# A nanobody against the THUMP domain of a tRNA sulfurtransferase

A phenylalanine flanked by aspartates marked the binding site on the THUMP domain of *Pseudomonas aeruginosa* tRNA sulfurtransferase, the target of this series of nanobody variants. All structures and binding outcomes were computed predictions, not measurements.

Target sequence: REMIERLTCTPGIGHFLEVHEYPLGDFDDILAKCKAHFGDQLAGKTFAVRCKRAGKHAFTSMEVERYVGSGLRRECGAAGIDLKQPEVEVRMEIRLDRLFVIHRQ

Starting nanobody: EVQLVESGGGLVQPGGSLRLSCAASGFSFRGNIMSWVRQAPGKGLEWIGVITIFGNTYYNPSLKSLVTISRDNSKNTLYLQMNSLRAEDTATYYCARIRLYSGYGDIRGLDIWGQGTTVTVSS

A model of the two together, with the target as the first chain:
């Protein structure tokens, strides 16, 4: 399922976010979703995984970021992880039992 | 085909130590958060603790000084180390997988359970 939200922050500049919503699975499922949406962009690029959480969970956002980051680096031919100035930002939100993968156009 | 199998239970003297194992198969062990729960005879379920994918642990405060949870992802195995055992620690011990959505200690969030292994603490 896909939801696109347009954010208009500055006159003359338009950009939007694609939001892909899924049931929350295990950490390998989260990695698979991120690979499906970002994998082609990562070859030869630096990246960072950014995860926001809302709700009660038995894990931290940093654990998701570490797990997904390690998997994408290993599996997608990325140049490496750069937390400060990544070329690609892999964004997600986890809210209750839902996963939202967020992609800029 | 998903399976959790506990082992290592048995008879132990008061003050003794015991290490329980839980072998996982049929799912991605390393990608899942795991938990231990126990049930003493005639009592309800008591949550022991949870271990995250990177080894961070969160325990029932009443048991924190008695137990240590660890995992070995290369062997798909969860462990429970118990020390200074008392008669009140006599119980069936279960390993379980917690849904990521659930908070710590919410037994309703445990979706896959083993059959249990029994620990009896007696002279």
């Amino acid at each position: 399922r896909e939801m696109i939200e347009r954010l208009t922050c500055t006159p003359g500049i338009g950009h939007f976010l694609e939001v892909h919503e899924y049931p929350l699975g295990d950490f390998d499922d989260i990695l698979a979703k991120c690979k499906a949406h970002f994998g082609d962009q990562l070859a030869g690029k630096t990246f960072a995984v950014r995860c926001k959480r809302a709700g009660k969970h038995a894990f931290t956002s940093m654990e998701v970021e570490r797990y997904v980051g390690s998997g994408l680096r290993r599996e997608c031919g990325a140049a490496g992880i750069d937390l400060k100035q990544p070329e690609v930002e892999v964004r997600m939100e986890i809210r209750l039992d839902r996963l939202f993968v967020i992609h800029r156009q | 085909e998903v399976q959790l199998v506990e082992s290592g239970g048995g008879l132990v003297q008061p003050g003794g130590s015991l290490r329980l194992s839980c072998a996982a198969s049929g799912f991605s062990f390393r990608g899942n958060i795991m938990s231990w729960v126990r049930q003493a005879p005639g009592k309800g379920l008591e949550w022991i603790g949870v271990i995250t994918i990177f080894g961070n642990t969160y325990y029932n405060p009443s048991l924190k000084s008695l137990v240590t949870i660890s995992r070995d992802n290369s062997k798909n195995t969860l462990y429970l180390q118990m020390n200074s055992l008392r008669a009140e620690d006599t119980a069936t011990y279960y390993c379980a997988r917690i849904r990521l959505y659930s908070g710590y200690g919410d037994i309703r969030g445990l979706d896959i359970w083993g059959q249990g292994t029994t620990v009896t603490v007696s002279s």

Residues were numbered sequentially along each chain, without an antibody numbering scheme. The phenylalanine, target F27, lay against binder I53 and L100 and shared a backbone hydrogen bond with binder G31. Its neighbours D26 and D28 hydrogen-bonded to N32 and S28 in CDR1, the binder's first antigen-binding loop. CDR2 faced a target helix bearing E63, R66 and Y67, while CDR3 reached the target loops around L24, A58 and D97.

Each step was built on the baseline, the best design up to that point, and compared with it.

## CDR3 and the flanking loops

Step 1 introduced Y101G, and the binder so edited was predicted to bind far more strongly. The tyrosine in CDR3 had rested against target D97, whereas glycine only skimmed L24, K56, H57, L96 and D97. Elsewhere, binder I33 gained contact with target F27, and binder I98 eased away from target A58. Removing the ring may have relieved crowding or freed the backbone to settle differently. Y101G entered the baseline.

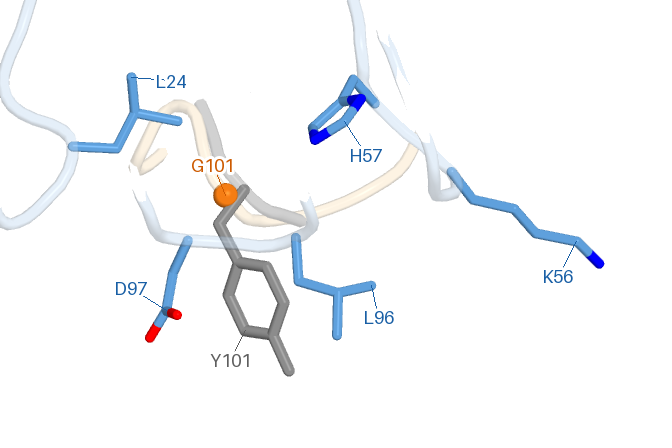
Y101G beside target L24, K56, H57, L96 and D97, with the old side chain gray, the new one orange and target residues blue. The close-ups each come from a single predicted structure, whose polar contacts are dashed; some don't hold up in repeat predictions, and the text doesn't count them.

In step 2, grafting S28V + I33M + F54M onto the baseline greatly loosened its predicted grip. Binder S28 had hydrogen-bonded to target D28, I33 had met F27, A58 and F59, and F54 had covered E63, R66 and Y67. Valine lacks serine's hydroxyl and methionine lacks a flat ring, but the variant could not be placed reliably and no single substitution could be blamed. The set was dropped.

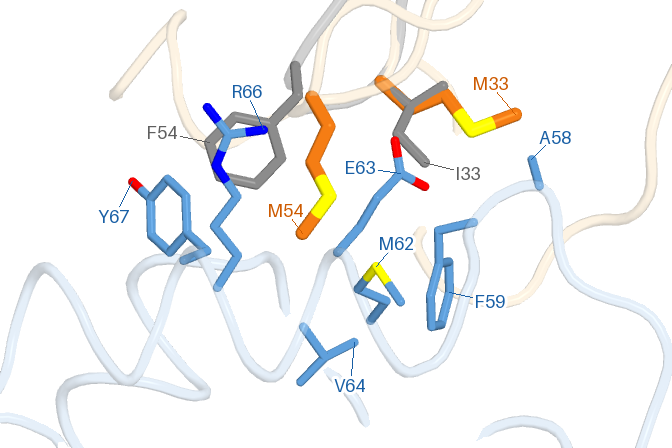
F54M and I33M, laid onto the earlier design's pose, near target A58, F59, E63, R66 and Y67.

The S28G mutant of step 3 was expected to bind about as avidly as the baseline. Glycine gave up the hydrogen bond to target D28, while binder R30 no longer sat close to the like-charged target R74. Either the bond was worth little or the changes offset each other. Serine stayed.

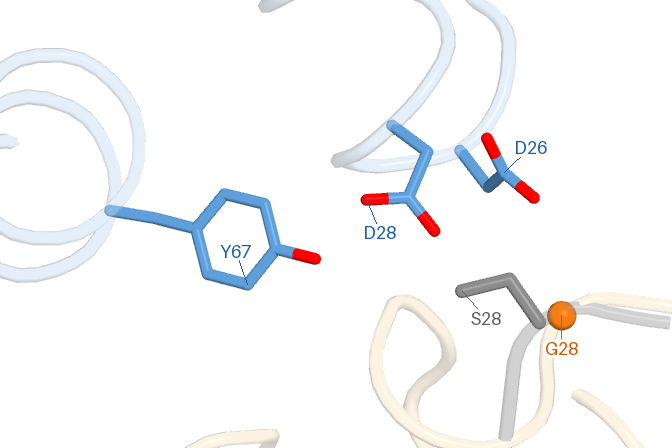
S28G near target D26, D28 and Y67.

For G103D, in step 4, the model expected binding to hold. This CDR3 glycine had only brushed target K56, H57 and A58, and aspartate settled against K56. The charges were complementary, but no salt bridge appeared, and attractions exposed to water often contribute little. The substitution was not kept.

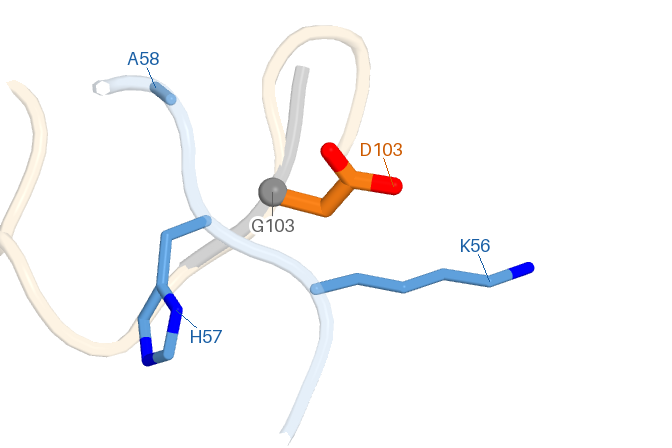
G103D beside target K56, H57 and A58.

With I98L, in step 5, the binder was predicted to bind more strongly. Both isomers made only glancing contact with target A58, and binder S102 lost its backbone hydrogen bond to that residue, so the contacts did not explain the gain. Leucine, which branches farther from the backbone, may have suited the base of CDR3 better. I98L joined Y101G in the baseline.

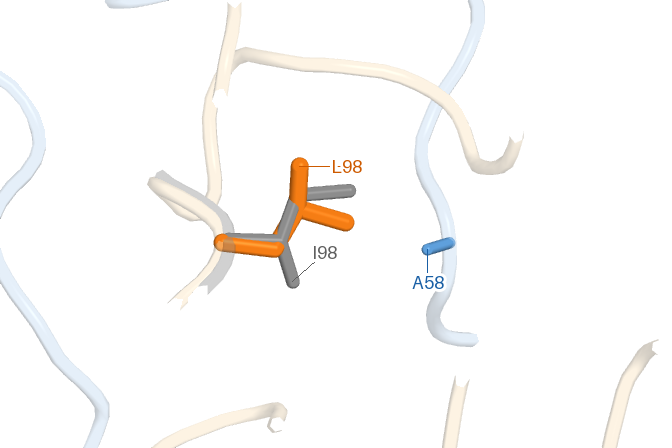
I98L near target A58.

## Hydrogen-bonding partners around the site

Grafting N56S onto the baseline in step 6 left its predicted grip essentially unchanged. The CDR2 asparagine had hydrogen-bonded to target E63, which the shorter serine scarcely reached. That bond appeared dispensable, perhaps because binder T52 also engaged the glutamate. N56 was retained.

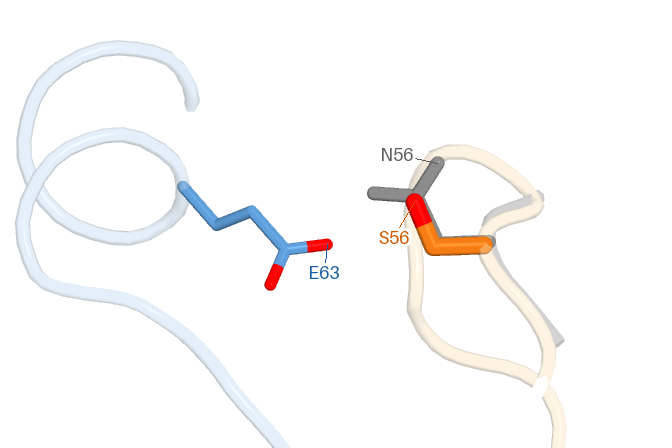
N56S beside target E63.

The L98Y mutant of step 7 was expected to bind far less avidly than the baseline. Where leucine had hardly reached target A58, tyrosine pressed against it and hydrogen-bonded to its backbone. However, binder L100 lost contact with target G25. The bulky ring plausibly made its new contacts at the cost of shifting the rest of CDR3, and leucine stayed.

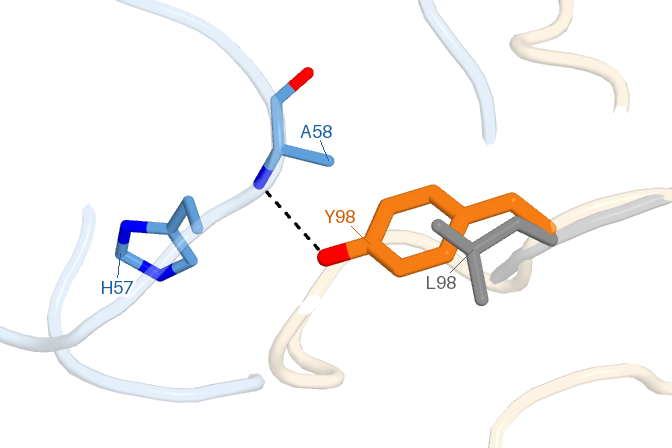
L98Y near target H57 and A58.

For N32Q, in step 8, the model expected binding to fall sharply. Both amides lay against target D26 and hydrogen-bonded to it, so the contacts offered no explanation. Glutamine's extra methylene might have imposed strain, or cost more conformational freedom, in making the same bond. The baseline kept asparagine.

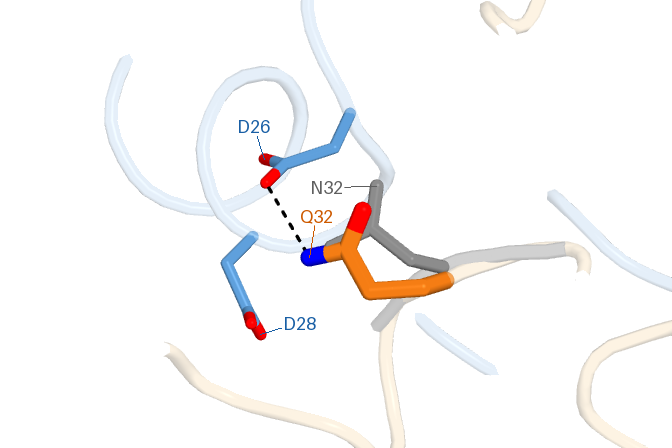
N32Q beside target D26 and D28.

Edited by G31L + T52M + N56H in step 9, the binder was predicted to bind far less strongly. Binder G31 had bonded to the backbone of target F27, and T52 and N56 to target E63. No dependable arrangement emerged for the variant. Leucine could have hindered the close backbone approach, and methionine lacked threonine's hydroxyl, but these effects were not separated. None of the substitutions was kept.

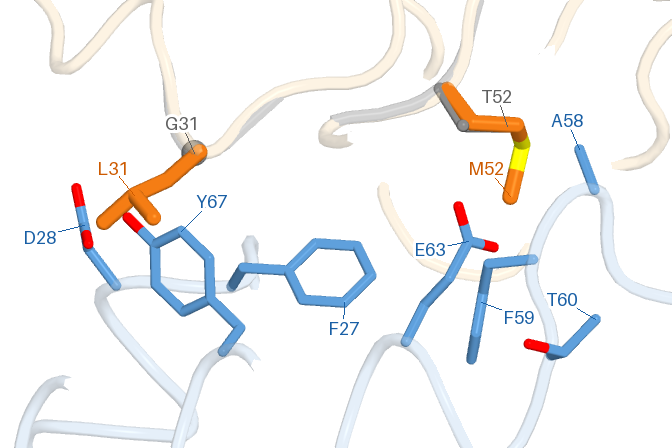
T52M and G31L, laid onto the earlier design's pose, near target F27, D28, F59, E63 and Y67.

## The K56 loop and the surface around F27

In step 10, grafting G103Y onto the baseline made little difference to its modelled grip. Tyrosine leaned on target K56 and H57, which glycine had only grazed. As with aspartate, added contact brought no clear benefit, suggesting that this position had room to spare but little to gain. Glycine remained.

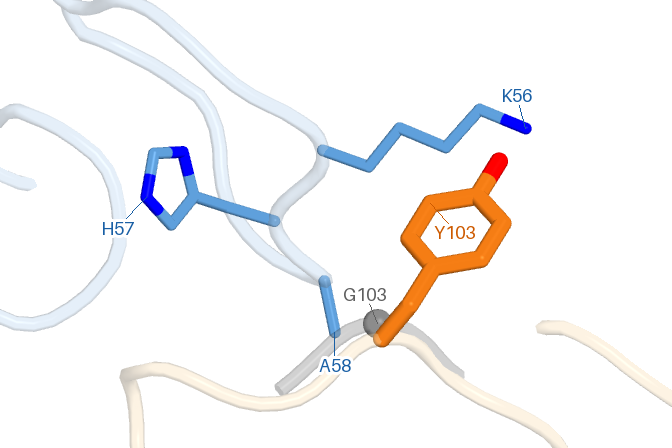
G103Y beside target K56, H57 and A58.

The I53T + L100F + G101L mutant of step 11 was expected to bind much less avidly. Binder I53 had lain against target F27 and Y67, and L100 had nestled among L24, G25, D26, F27 and F59. The substitutions made position 53 more polar, enlarged position 100 and returned bulk to the lightly contacting position 101. Any of these could have contributed, and the variant's placement was too uncertain to tell. It was set aside.

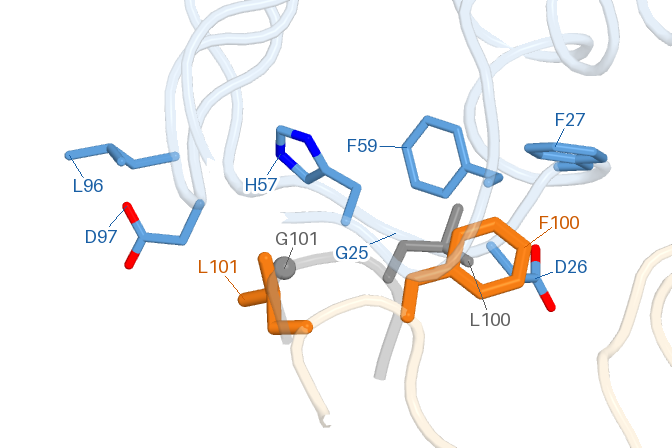
L100F and G101L near target G25, D26, F27, H57, F59, L96 and D97.

For S28N + F54N + L98M, in step 12, the model expected binding to fall steeply. Binder N28 hydrogen-bonded to target Y67 as well as D28, and M98 made fuller contact with A58. However, N54 kept only E63 of the helix surface that phenylalanine had covered, losing R66 and Y67. Target F27 also lost its backbone bond to binder G31 and its contact with I33, while binder R30 moved away from target R74. The losses at the helix and F27 probably outweighed the gains, though no substitution was isolated. The baseline stood.

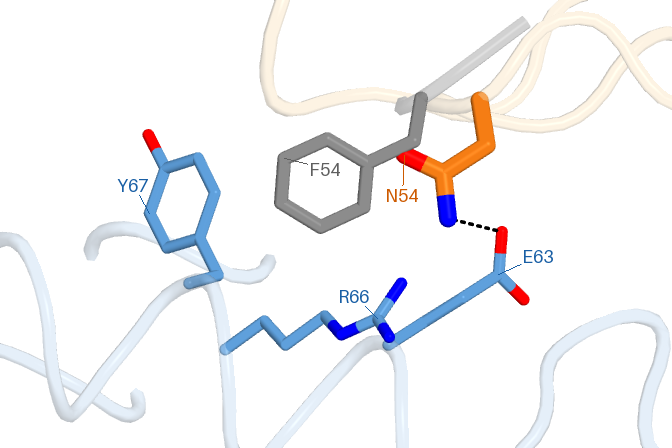
F54N beside target E63, R66 and Y67.

With L100F alone, in step 13, the binder was predicted to bind far less strongly. Leucine had fitted against target L24 through F27 and against F59, whereas the phenylalanine variant gave no trustworthy complex. Both side chains are hydrophobic, so size or shape was the likely difficulty. L100F was rejected, and it could by itself have accounted for a loss like that of step 11.

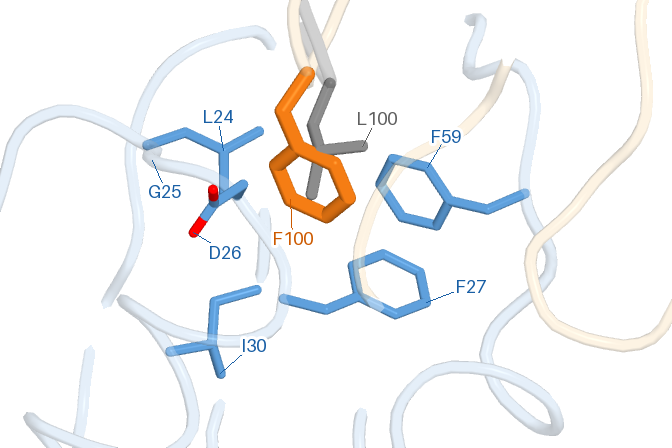
L100F among target L24, G25, D26, F27, I30 and F59.

## The middle of CDR3 and its neighbours

Grafting S28T + G101E + S102T onto the baseline in step 14 greatly loosened its predicted grip. Binder T28 preserved the hydrogen bond to target D28, and T102 stayed as peripheral as serine. E101, unlike glycine, pressed against target D97, bringing negative charges together. Packing was also lost between binder I33 and target F27, and between binder T52 and target E63. The I33 contact had likewise been absent with tyrosine at 101, which made a larger residue there a reasonable but unproven suspect. The set was discarded.

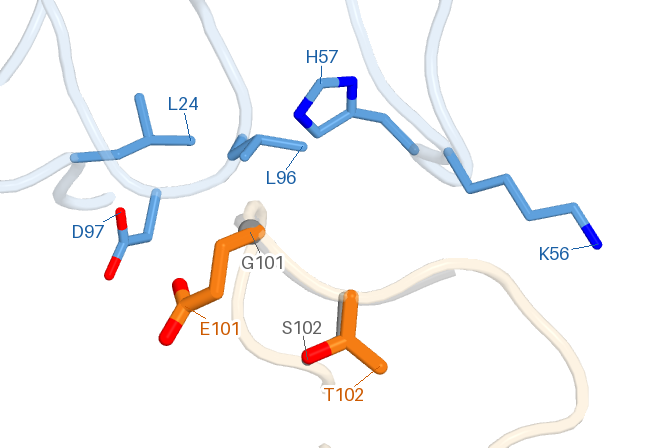
G101E and S102T near target L24, K56, H57, L96 and D97.

The F54Q + L100I + Y104V mutant of step 15 was expected to bind far less avidly. It removed the rings that had met the target helix and A58, and changed the branching of the side chain beside target F27. Poorer packing at any of these places was plausible, but the new contacts could not be modelled reliably. The baseline was unchanged.

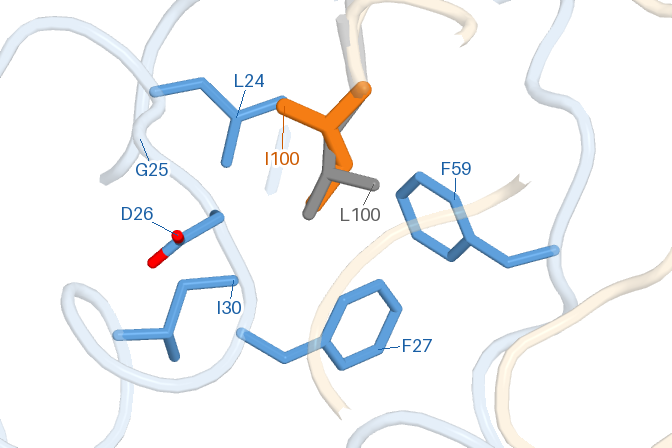
L100I among target L24, G25, D26, F27, I30 and F59.

For I53V + Y104P + G105S, in step 16, the model expected binding to rise. The smaller valine still met target F27 and Y67, proline replaced tyrosine against A58, and position 105 had no lasting target contact before or after. With the same partners engaged, the cause was unclear. Proline may have stiffened CDR3 in a useful shape, but credit belonged to the set as a whole, which entered the baseline.

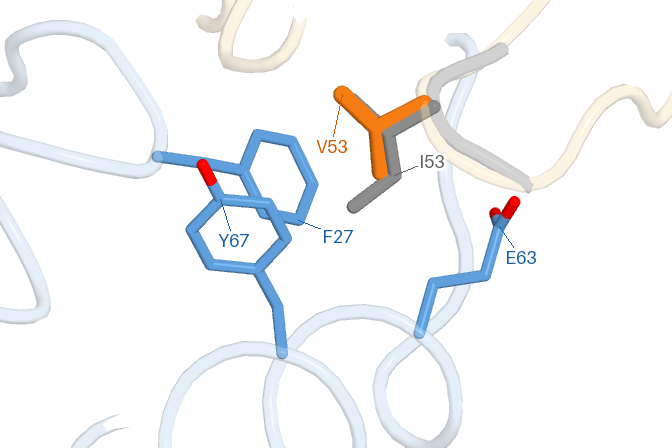
I53V beside target F27, E63 and Y67.

When G103Y was made on this baseline in step 17, the binder was predicted to bind about as strongly. Glycine by then shared a backbone hydrogen bond with target K56, and tyrosine exchanged it for packing against the same residue. The trade appeared even, and glycine was kept.

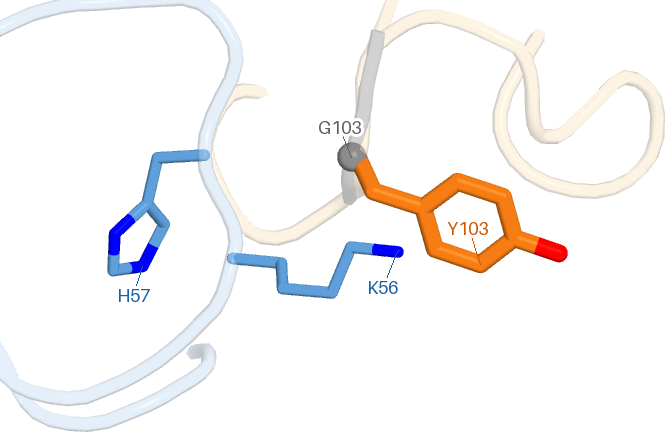
G103Y beside target K56 and H57.

In step 18, grafting G31R + F54M + L100I onto the baseline loosened its predicted grip severely. Binder R31 formed salt bridges with target D26 and D28, but the backbone bond to F27 disappeared, as did the hydrogen bonds from binder S28 and N32 to those aspartates. M54 reached target E63 without covering R66 or Y67, while I100 kept leucine's partners. The new charge pairs apparently could not repay the combined disruption, and the set was not adopted.

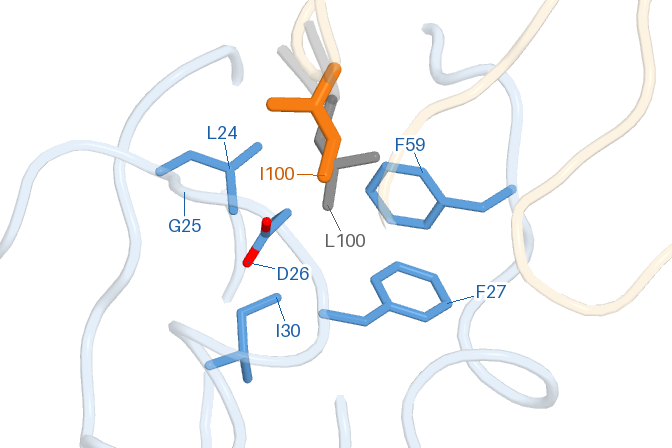
L100I with target L24, G25, D26, F27, I30 and F59.

## The interface as a whole

The best design was that of step 16, which carried I53V + I98L + Y101G + Y104P + G105S. Its interface was modelled with confidence, and it was predicted to bind far more strongly than the starting nanobody.

Final nanobody: EVQLVESGGGLVQPGGSLRLSCAASGFSFRGNIMSWVRQAPGKGLEWIGVITVFGNTYYNPSLKSLVTISRDNSKNTLYLQMNSLRAEDTATYYCARLRLGSGPSDIRGLDIWGQGTTVTVSS

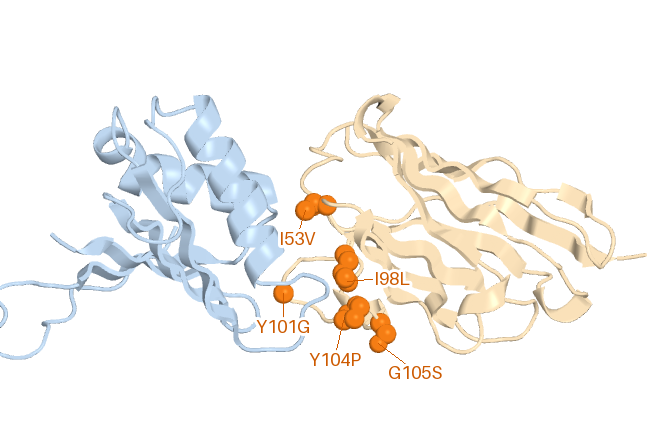
The final complex, with the target pale blue, the binder pale orange and side chains that differ from the start as orange spheres.

The predictions favored a binder that surrounded target F27 with moderately sized aliphatic side chains: isoleucine at 33, valine or isoleucine at 53, and leucine at 100. Beside these, they favored glycine at 31 for the backbone bond and asparagine at 32 for target D26. On the target helix, the best designs kept aromatic F54 across E63, R66 and Y67, with T52 bonded to E63. The evidence for binder positions 31, 33, 52, 53 and 54 came only from combined substitutions.

In CDR3, the predictions favored leucine at 98 and glycine at 101, with P104 and S105 supported only alongside V53. Binder positions 28, 56 and 103 tolerated the single substitutions tried. The changes to avoid were aromatic bulk at 98, 100 or 101, a longer amide at 32 and, less certainly, an acid facing target D97. Added hydrogen bonds and salt bridges brought no predicted advantage in variants that also disturbed the close fit around target F27.